# Side-chain requirements at a nanobody interface with a HalOD1 domain

The target is a HalOD1 output domain-containing protein from an unclassified Halogeometricum, and the binder is a nanobody (VHH).

Target sequence: MSDNHSTATPSPRTSSENIMYEIVATVAEAKGCDPTSLRPIAEVMNTEAVETVLSNPEVSISLGFEYEGGLVRVSEAGVEYEVTDE

Starting nanobody sequence: QVQLVESGGGSVQAGGSLRLSCAASGYTDSIKTYGWFRQAPGKEREGVAALSVRRGTTYYADSVKGRFTVSLDNAKNTVYLQMNSLKPEDTALYYCAAKSFVSLSGSAFNNMQYWGQGTQVTVSA

The two are predicted to dock like this:
């Protein structure tokens, strides 16, 4: 709400709800299913800790983890998902 | 390996239409995202339209929304860009690109792995 300055270029991942939602949405898109059918992301990782690590705008951080039979990558380029065992 | 070959470029007057094609060959089952990019002389390459293979979800640059349509014939491994209401500003070398990853919205244009040679589109006033 108060952080809604949309004139900026793609912003770093600073909100826990935004990045975790984007991960789940990206994976659901890749698998062709509803996001609610996926394993809850909080069962895969400590979401608060991950959001804290990613919130530092002074450090370029990328991370990867397995989720729903594929690999999630999070970086300044956004969220990417690659299915590895399908 | 994946190869991408564009066709359908040409010259057209402003207000006209063109349809670009991009034929994919090789390990095409691995492709999850197709994109169209363009590069005008003296400018950086920019994303124009992207399509997620599984659901057919599309994303467009603001400059082309409502005028361009990306589509896929998955049986032929061919992605299309229908360009209507063309403007001189659309003049550019148009590239087809693909990747084995899924991303949403503007991120769909990031980290493309395979690129075609490009096809020229020229729109005269």
């Amino acid at each position: 709400m108060s952080d809604n300055h949309s004139t900026a270029t793609p912003s770093p991942r600073t909100s826990s709800e935004n990045i975790m939602y984007e991960i789940v949405a990206t994976v659901a898109e890749a698998k062709g299913c509803d996001p609610t059918s996926l394993r809850p992301i909080a069962e895969v990782m400590n979401t608060e800790a991950v959001e804290t690590v990613l919130s530092n705008p002074e450090v370029s951080i990328s991370l990867g983890f397995e989720y729903e039979g594929g690999l999630v990558r999070v970086s300044e380029a956004g969220v990417e998902y690659e299915v590895t065992d399908e | 390996q994946v190869q991408l070959v564009e066709s359908g470029g040409g010259s057209v007057q402003a207000g006209g239409s063109l349809r670009l094609s991009c034929a994919a060959s090789g390990y095409t089952d691995s492709i999850k995202t197709y994109g169209w990019f363009r590069q005008a002389p003296g400018k950086e390459r920019e994303g124009v339209a992207a399509l997620s293979v599984r659901r057919g979800t599309t994303y467009y640059a603001d400059s082309v929304k409502g005028r361009f349509t990306v589509s896929l014939d998955n049986a032929k491994n061919t992605v299309y860009l229908q360009m209507n209401s063309l403007k001189p500003e659309d003049t550019a070398l148009y590239y087809c690109a693909a990747k084995s990853f899924v991303s949403l919205s503007g991120s769909a244009f990031n980290n493309m792995q395979y690129w075609g040679q490009g096809t020229q589109v020229t729109v005269s006033a």

The site spans a target helix, which presents A25, T26, E29, A30 and K31, and a target strand running from V79 to E82, together with adjoining loops. In the starting design, the nanobody's CDR2 loop gathers around target E29 and the end of the helix, while CDR3 lies against both helix and strand. Numbering is sequential along each chain and follows no antibody scheme.

Every structure and binding effect described here is a computational prediction, and none has been measured. Each variant is compared with the parent sequence, meaning the best design obtained up to that point.

## The helix face and the base of CDR3

R54F gives a worse predicted binder. In the parent sequence, R54 of CDR2 lies against target K31 and hydrogen bonds to its backbone. A phenylalanine side chain cannot donate a hydrogen bond, which may account for the loss, although the variant has no reliable pose in which to check this.

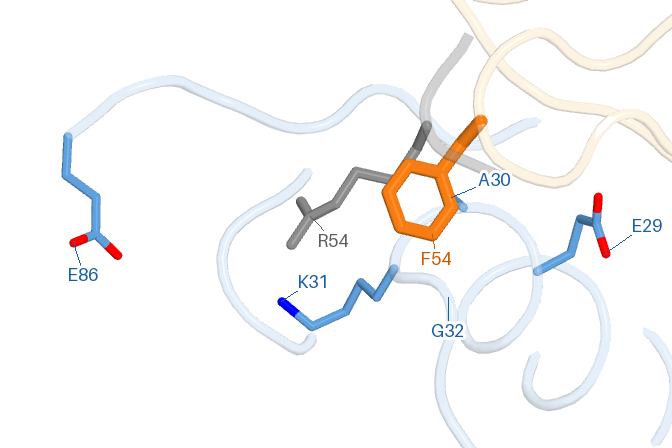
R54F near target E29, A30, K31, G32 and E86, with the old side chain in gray, the new one in orange and target residues in blue. In every panel, a dashed line is a polar contact in that particular model; the text counts only contacts that most of the models share.

The nanobody carrying V102L is predicted to underperform the parent sequence by a wide margin. V102 of CDR3 ties the two parts of the site together: its side chain rests on target E29 and A30, and its backbone hydrogen bonds to that of target Y81. The variant cannot be placed with confidence. Plausibly, the longer leucine does not fit against the helix while the backbones remain paired.

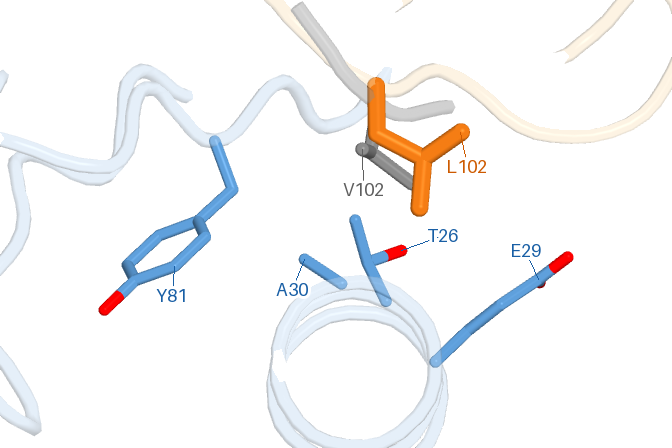
V102L with target T26, E29, A30 and Y81.

In mutant L104M, predicted target binding is diminished. The nanobody's L104 covers a patch of helix formed by target A25, T26 and E29. Methionine is also hydrophobic, but it is unbranched and more flexible, and may fill this patch less well. Its own contacts remain uncertain.

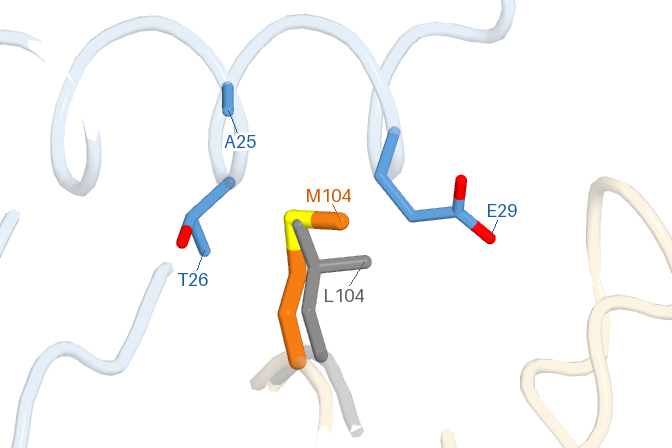
L104M with target A25, T26 and E29.

K99R yields a much worse predicted binder. K99, at the base of CDR3, only grazes target E80, and the substitution preserves its charge, yet no dependable pose emerges. So marginal a contact does not explain the result. The starting design remains the parent sequence.

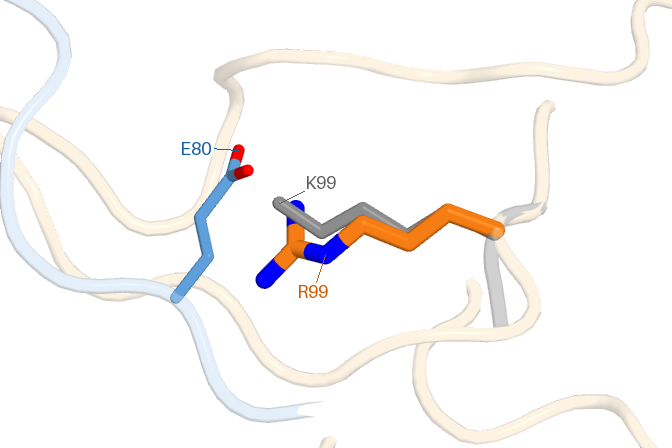
K99R beside target E80, with the variant superimposed on the earlier design's pose.

## CDR3 along the strand and helix

The variant carrying N110R and N111R is predicted to outperform the parent sequence, and both substitutions are carried forward. Nanobody N110 touches target A77 and hydrogen bonds to its backbone, whereas R110 keeps only the packing. At position 111, a hydrogen bond to target E80 becomes a salt bridge, although the arginine also approaches the like charge of target R73.

The pose shifts as well. Nanobody F101 leaves target R73 for E80, nanobody S100 gains a hydrogen bond to target E82, and nanobody R55 reaches target C33. Positive charge probably suits this acidic strand, but the gain cannot be assigned to either substitution alone.

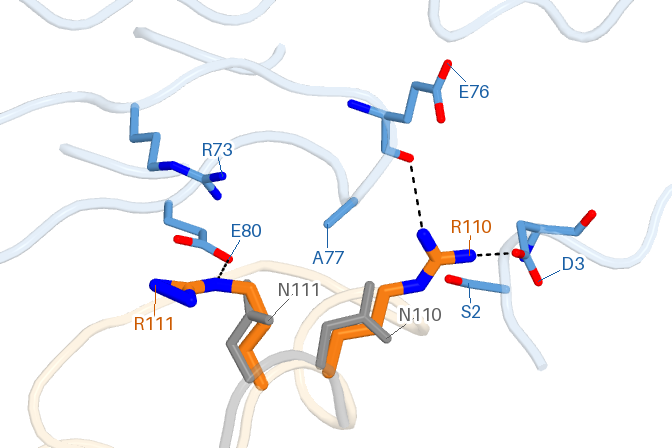
N110R and N111R with target S2, D3, R73, E76, A77 and E80.

In mutant G106R, predicted binding is weakened. Neither glycine nor arginine makes a persistent target contact from this CDR3 position, and the contact between nanobody R55 and target C33 disappears. The effect is probably indirect, since glycine permits backbone conformations that other residues disfavor.

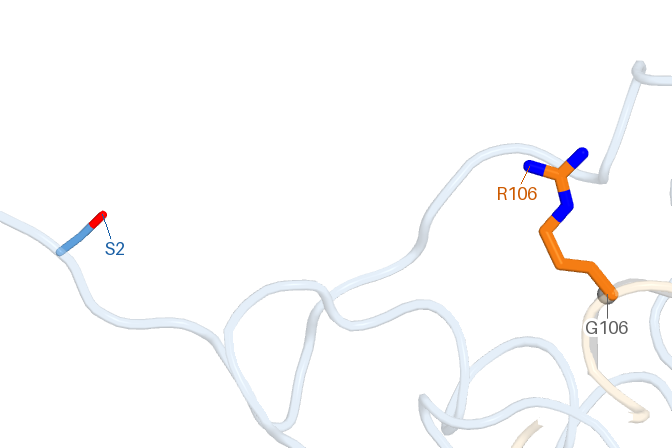
G106R with target S2.

S100T gives a better predicted binder and joins the parent sequence. Both serine and threonine hydrogen bond to target E82, so the contacts do not account for the improvement. One possibility is that the branched threonine steadies CDR3 while retaining the hydroxyl group.

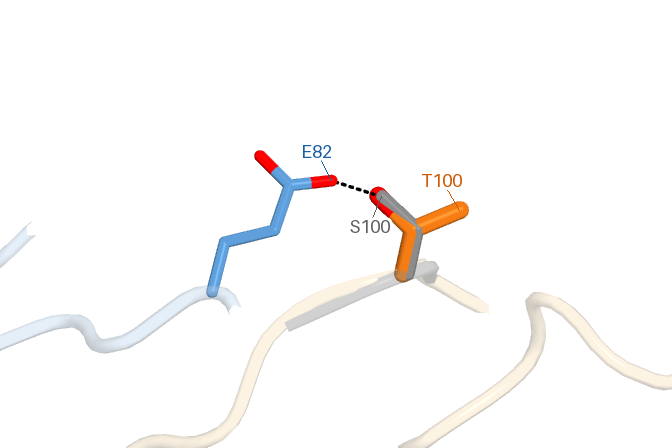
S100T with target E82.

With L104Y, the nanobody is expected to fall far short of the parent sequence. Leucine's packing on target A25, T26 and E29 gives way to an uncertain pose, perhaps because the aromatic ring is too large. Taken with the methionine variant, this suggests that the patch selects for leucine's shape as well as its hydrophobicity.

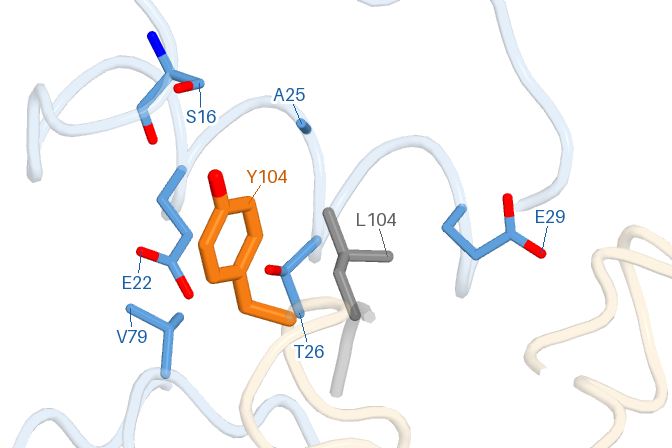
L104Y with target S16, E22, A25, T26, E29 and V79, the variant superimposed on the earlier design's pose.

In mutant S107E, predicted binding is greatly diminished. The nanobody's S107 hydrogen bonds to the backbone of target A77. Glutamate loses this bond, rests on target G78 and brings its carboxylate close to target E22. The missing bond and the repulsion between like charges probably both contribute.

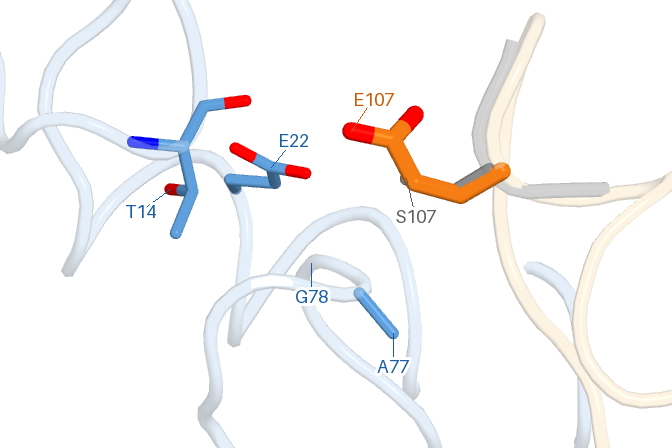
S107E with target T14, E22, A77 and G78.

## CDR2 around E29, with accompanying CDR3 positions

R54F with S107T makes a much worse predicted binder. In the current parent sequence, R54 touches target A30 and K31 and bonds to the K31 backbone, while S107 bonds to the backbone of target A77. The variant has no trustworthy pose. Because R54F was already unfavorable in the starting design, this result cannot establish whether threonine is tolerated at position 107.

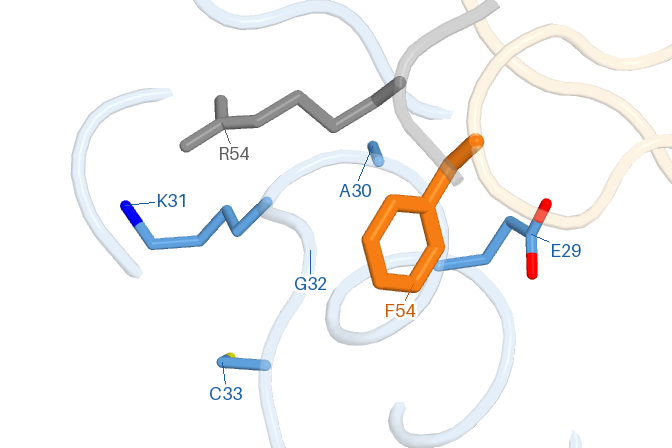
R54F, from the double variant, with target E29, A30, K31, G32 and C33.

The nanobody carrying Y59E and F101L is predicted to bind less well than the parent sequence. Its Y59 only brushes target E29, and E59 makes no stable contact. F101 lies across target E80 and E82, whereas the smaller leucine reaches E80 alone.

In the shifted pose, nanobody R54 abandons target K31 for G32 and a salt bridge with E29. Nanobody K32 bonds to the backbone of target A30, and nanobody S52 no longer packs against target E29. The new contacts evidently do not compensate. Reduced coverage of the strand and added negative charge near an acidic target are both plausible causes, and this variant does not separate them.

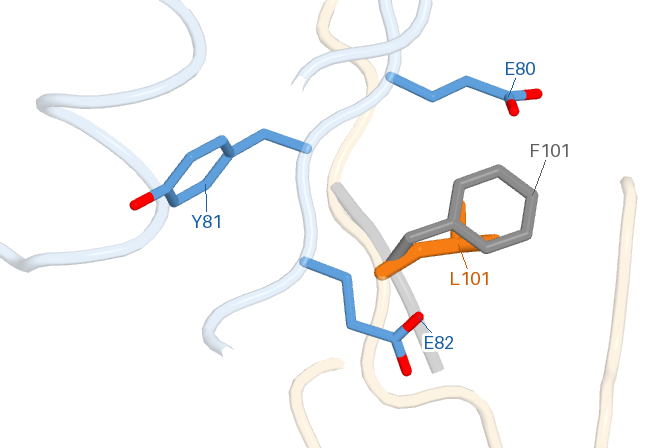
F101L, from the double variant, with target E80, Y81 and E82.

In mutant T57Q, predicted binding drops sharply. T57 of CDR2 hydrogen bonds to target E29. Glutamine can also donate a hydrogen bond, but its donor lies farther from the backbone and may overshoot the carboxylate. The variant's pose is too uncertain to confirm this.

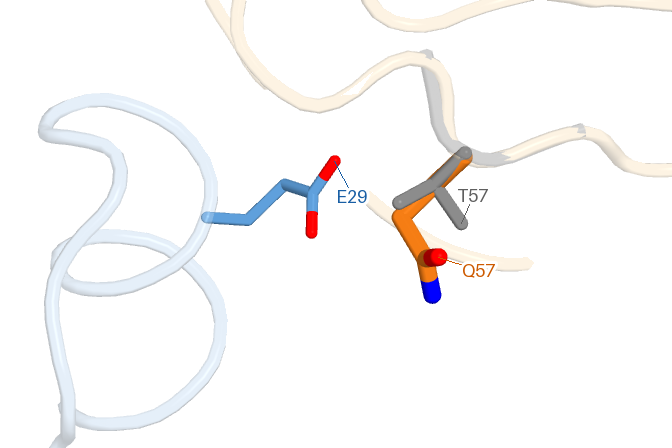
T57Q beside target E29, with the variant superimposed on the earlier design's pose.

S52I gives a much better predicted binder and is carried forward. The nanobody's S52 both hydrogen bonds to and packs against target E29, and isoleucine retains only the packing. The pose adjusts, so that nanobody R55 gains a hydrogen bond to the backbone of target G32 and nanobody R111 meets target A77. A larger nonpolar side chain may seat CDR2 better against the aliphatic part of E29, while nanobody T57 still provides the carboxylate with a polar partner.

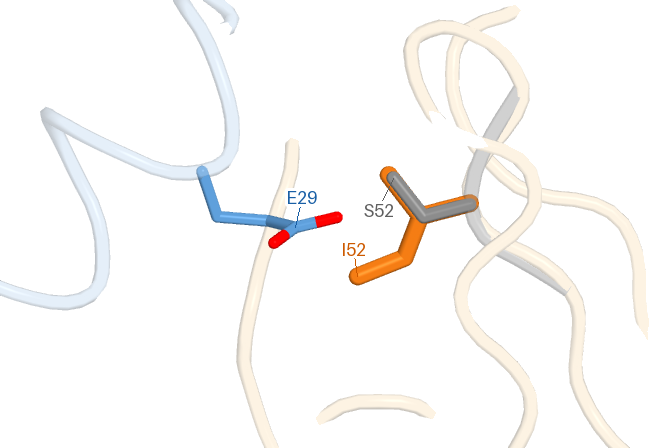
S52I beside target E29, with the old binder superimposed on the new pose.

## The flanks of the interface

The variant carrying R111A is predicted to underperform the parent sequence substantially. Nanobody R111 packs against target A77 and E80 and forms a salt bridge with E80, which alanine scarcely reaches. The pose moves, and the hydrogen bond that nanobody R110 now makes to the backbone of target E76 is lost. This single substitution indicates that R111 is valuable despite its proximity to target R73.

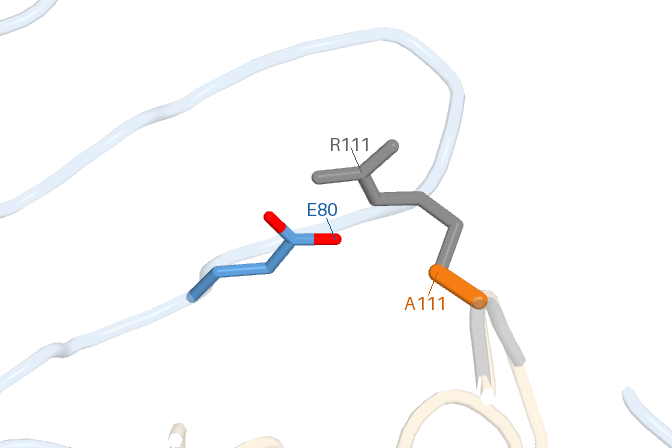
R111A beside target E80, with the old binder superimposed on the new pose.

In the mutant combining R55D and F101L, predicted binding is strongly diminished. Nanobody R55 lies along target E29, G32 and C33 and bonds to the backbone of the latter two, while nanobody F101 covers target E80 and E82. No confident arrangement is found for the variant. Aspartate lacks arginine's reach and donor groups and adds negative charge near E29, but F101L may share the responsibility.

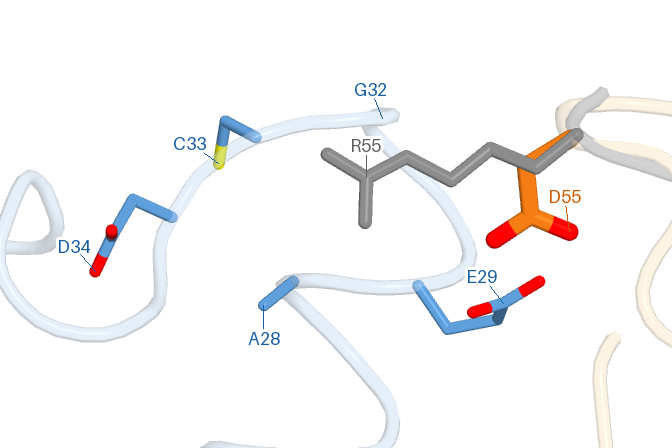
R55D with target A28, E29, G32, C33 and D34, the double variant superimposed on the earlier design's pose.

K32R with S103N produces a much worse predicted binder. Both keep the original interactions: position 32 of CDR1 forms a salt bridge with target E86, and position 103 of CDR3 bonds to the backbone of target V79. N103 even adds packing on target E80.

The pose nevertheless shifts. Nanobody R54 gains contact with target A30, but R55 loses its bond to target G32, R110 its bond to target E76, and R111 its packing on target A77. One or both of the larger side chains may preserve local contacts at the expense of the overall fit.

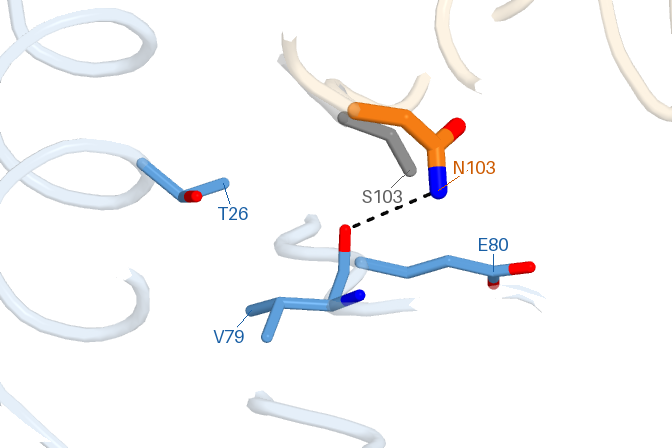
S103N, from the double variant, with target T26, V79 and E80.

The nanobody carrying Y59V and R111K is expected to bind far less well than the parent sequence. Its Y59 now rests on target H5, a contact that valine does not sustain. K111 keeps the salt bridge and packing with target E80 and avoids target R73, but it no longer touches target A77. The pose shifts, and nanobody R110 again loses its bond to target E76. The resemblance to R111A suggests that arginine supplies more than charge, although Y59V prevents a firm attribution.

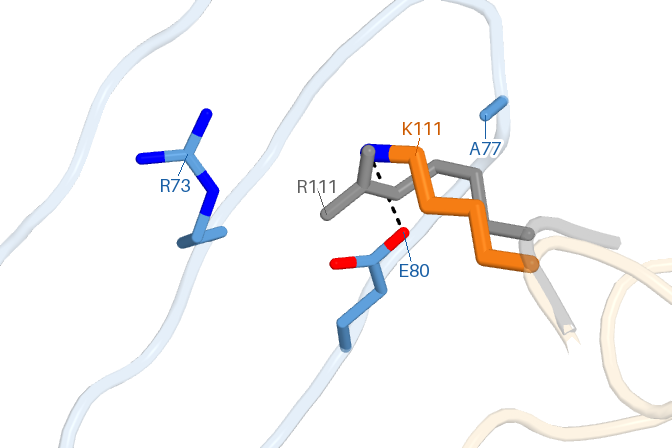
R111K, from the double variant, with target R73, A77 and E80.

## What the target asks of a binder

The best design carries S52I, S100T, N110R and N111R. It is predicted to bind much better than the starting nanobody, and its interface is modelled with confidence.

Final nanobody sequence: QVQLVESGGGSVQAGGSLRLSCAASGYTDSIKTYGWFRQAPGKEREGVAALIVRRGTTYYADSVKGRFTVSLDNAKNTVYLQMNSLKPEDTALYYCAAKTFVSLSGSAFRRMQYWGQGTQVTVSA

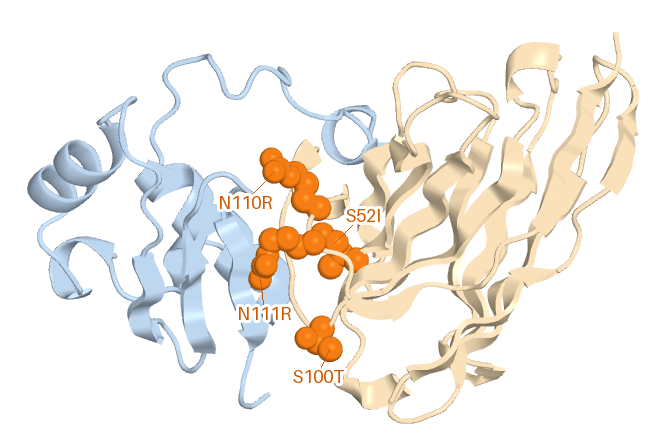
The final complex, with the target in pale blue, the binder in pale orange and the side chains that differ from the start as orange spheres.

On the helix, the predictions favor closely fitted nonpolar side chains: isoleucine at binder position 52 against target E29, valine at 102 against E29 and A30, and leucine at 104 over A25, T26 and E29. They also favor a short hydrogen-bond donor, threonine, at 57 for target E29. The best design retains arginines at 54 and 55, which engage the target backbone from K31 to C33, with R54 and binder K32 also pairing with target E86.

Along the strand, the predictions favor threonine at binder position 100 for target E82 and arginine at 111 for target E80. The backbone pairing of binder V102 with target Y81 persists, as do the bonds from binder S103 and S107 to the target backbone at V79 and A77. Binder R110, F101 and Y59 contribute contacts, but their individual importance is less certain because they were changed only in combination.

The predictions disfavor negative charge near target E22, and possibly near E29, along with an aromatic replacement for binder R54 and longer or bulkier side chains at 57, 102 and 104. Binder K99 and G106 are also best retained, although they make little or no target contact. Chemical similarity alone is a poor guide at this site, where the models appear to reward side chains whose length and shape let CDR2 and CDR3 hold the helix and strand at the same time.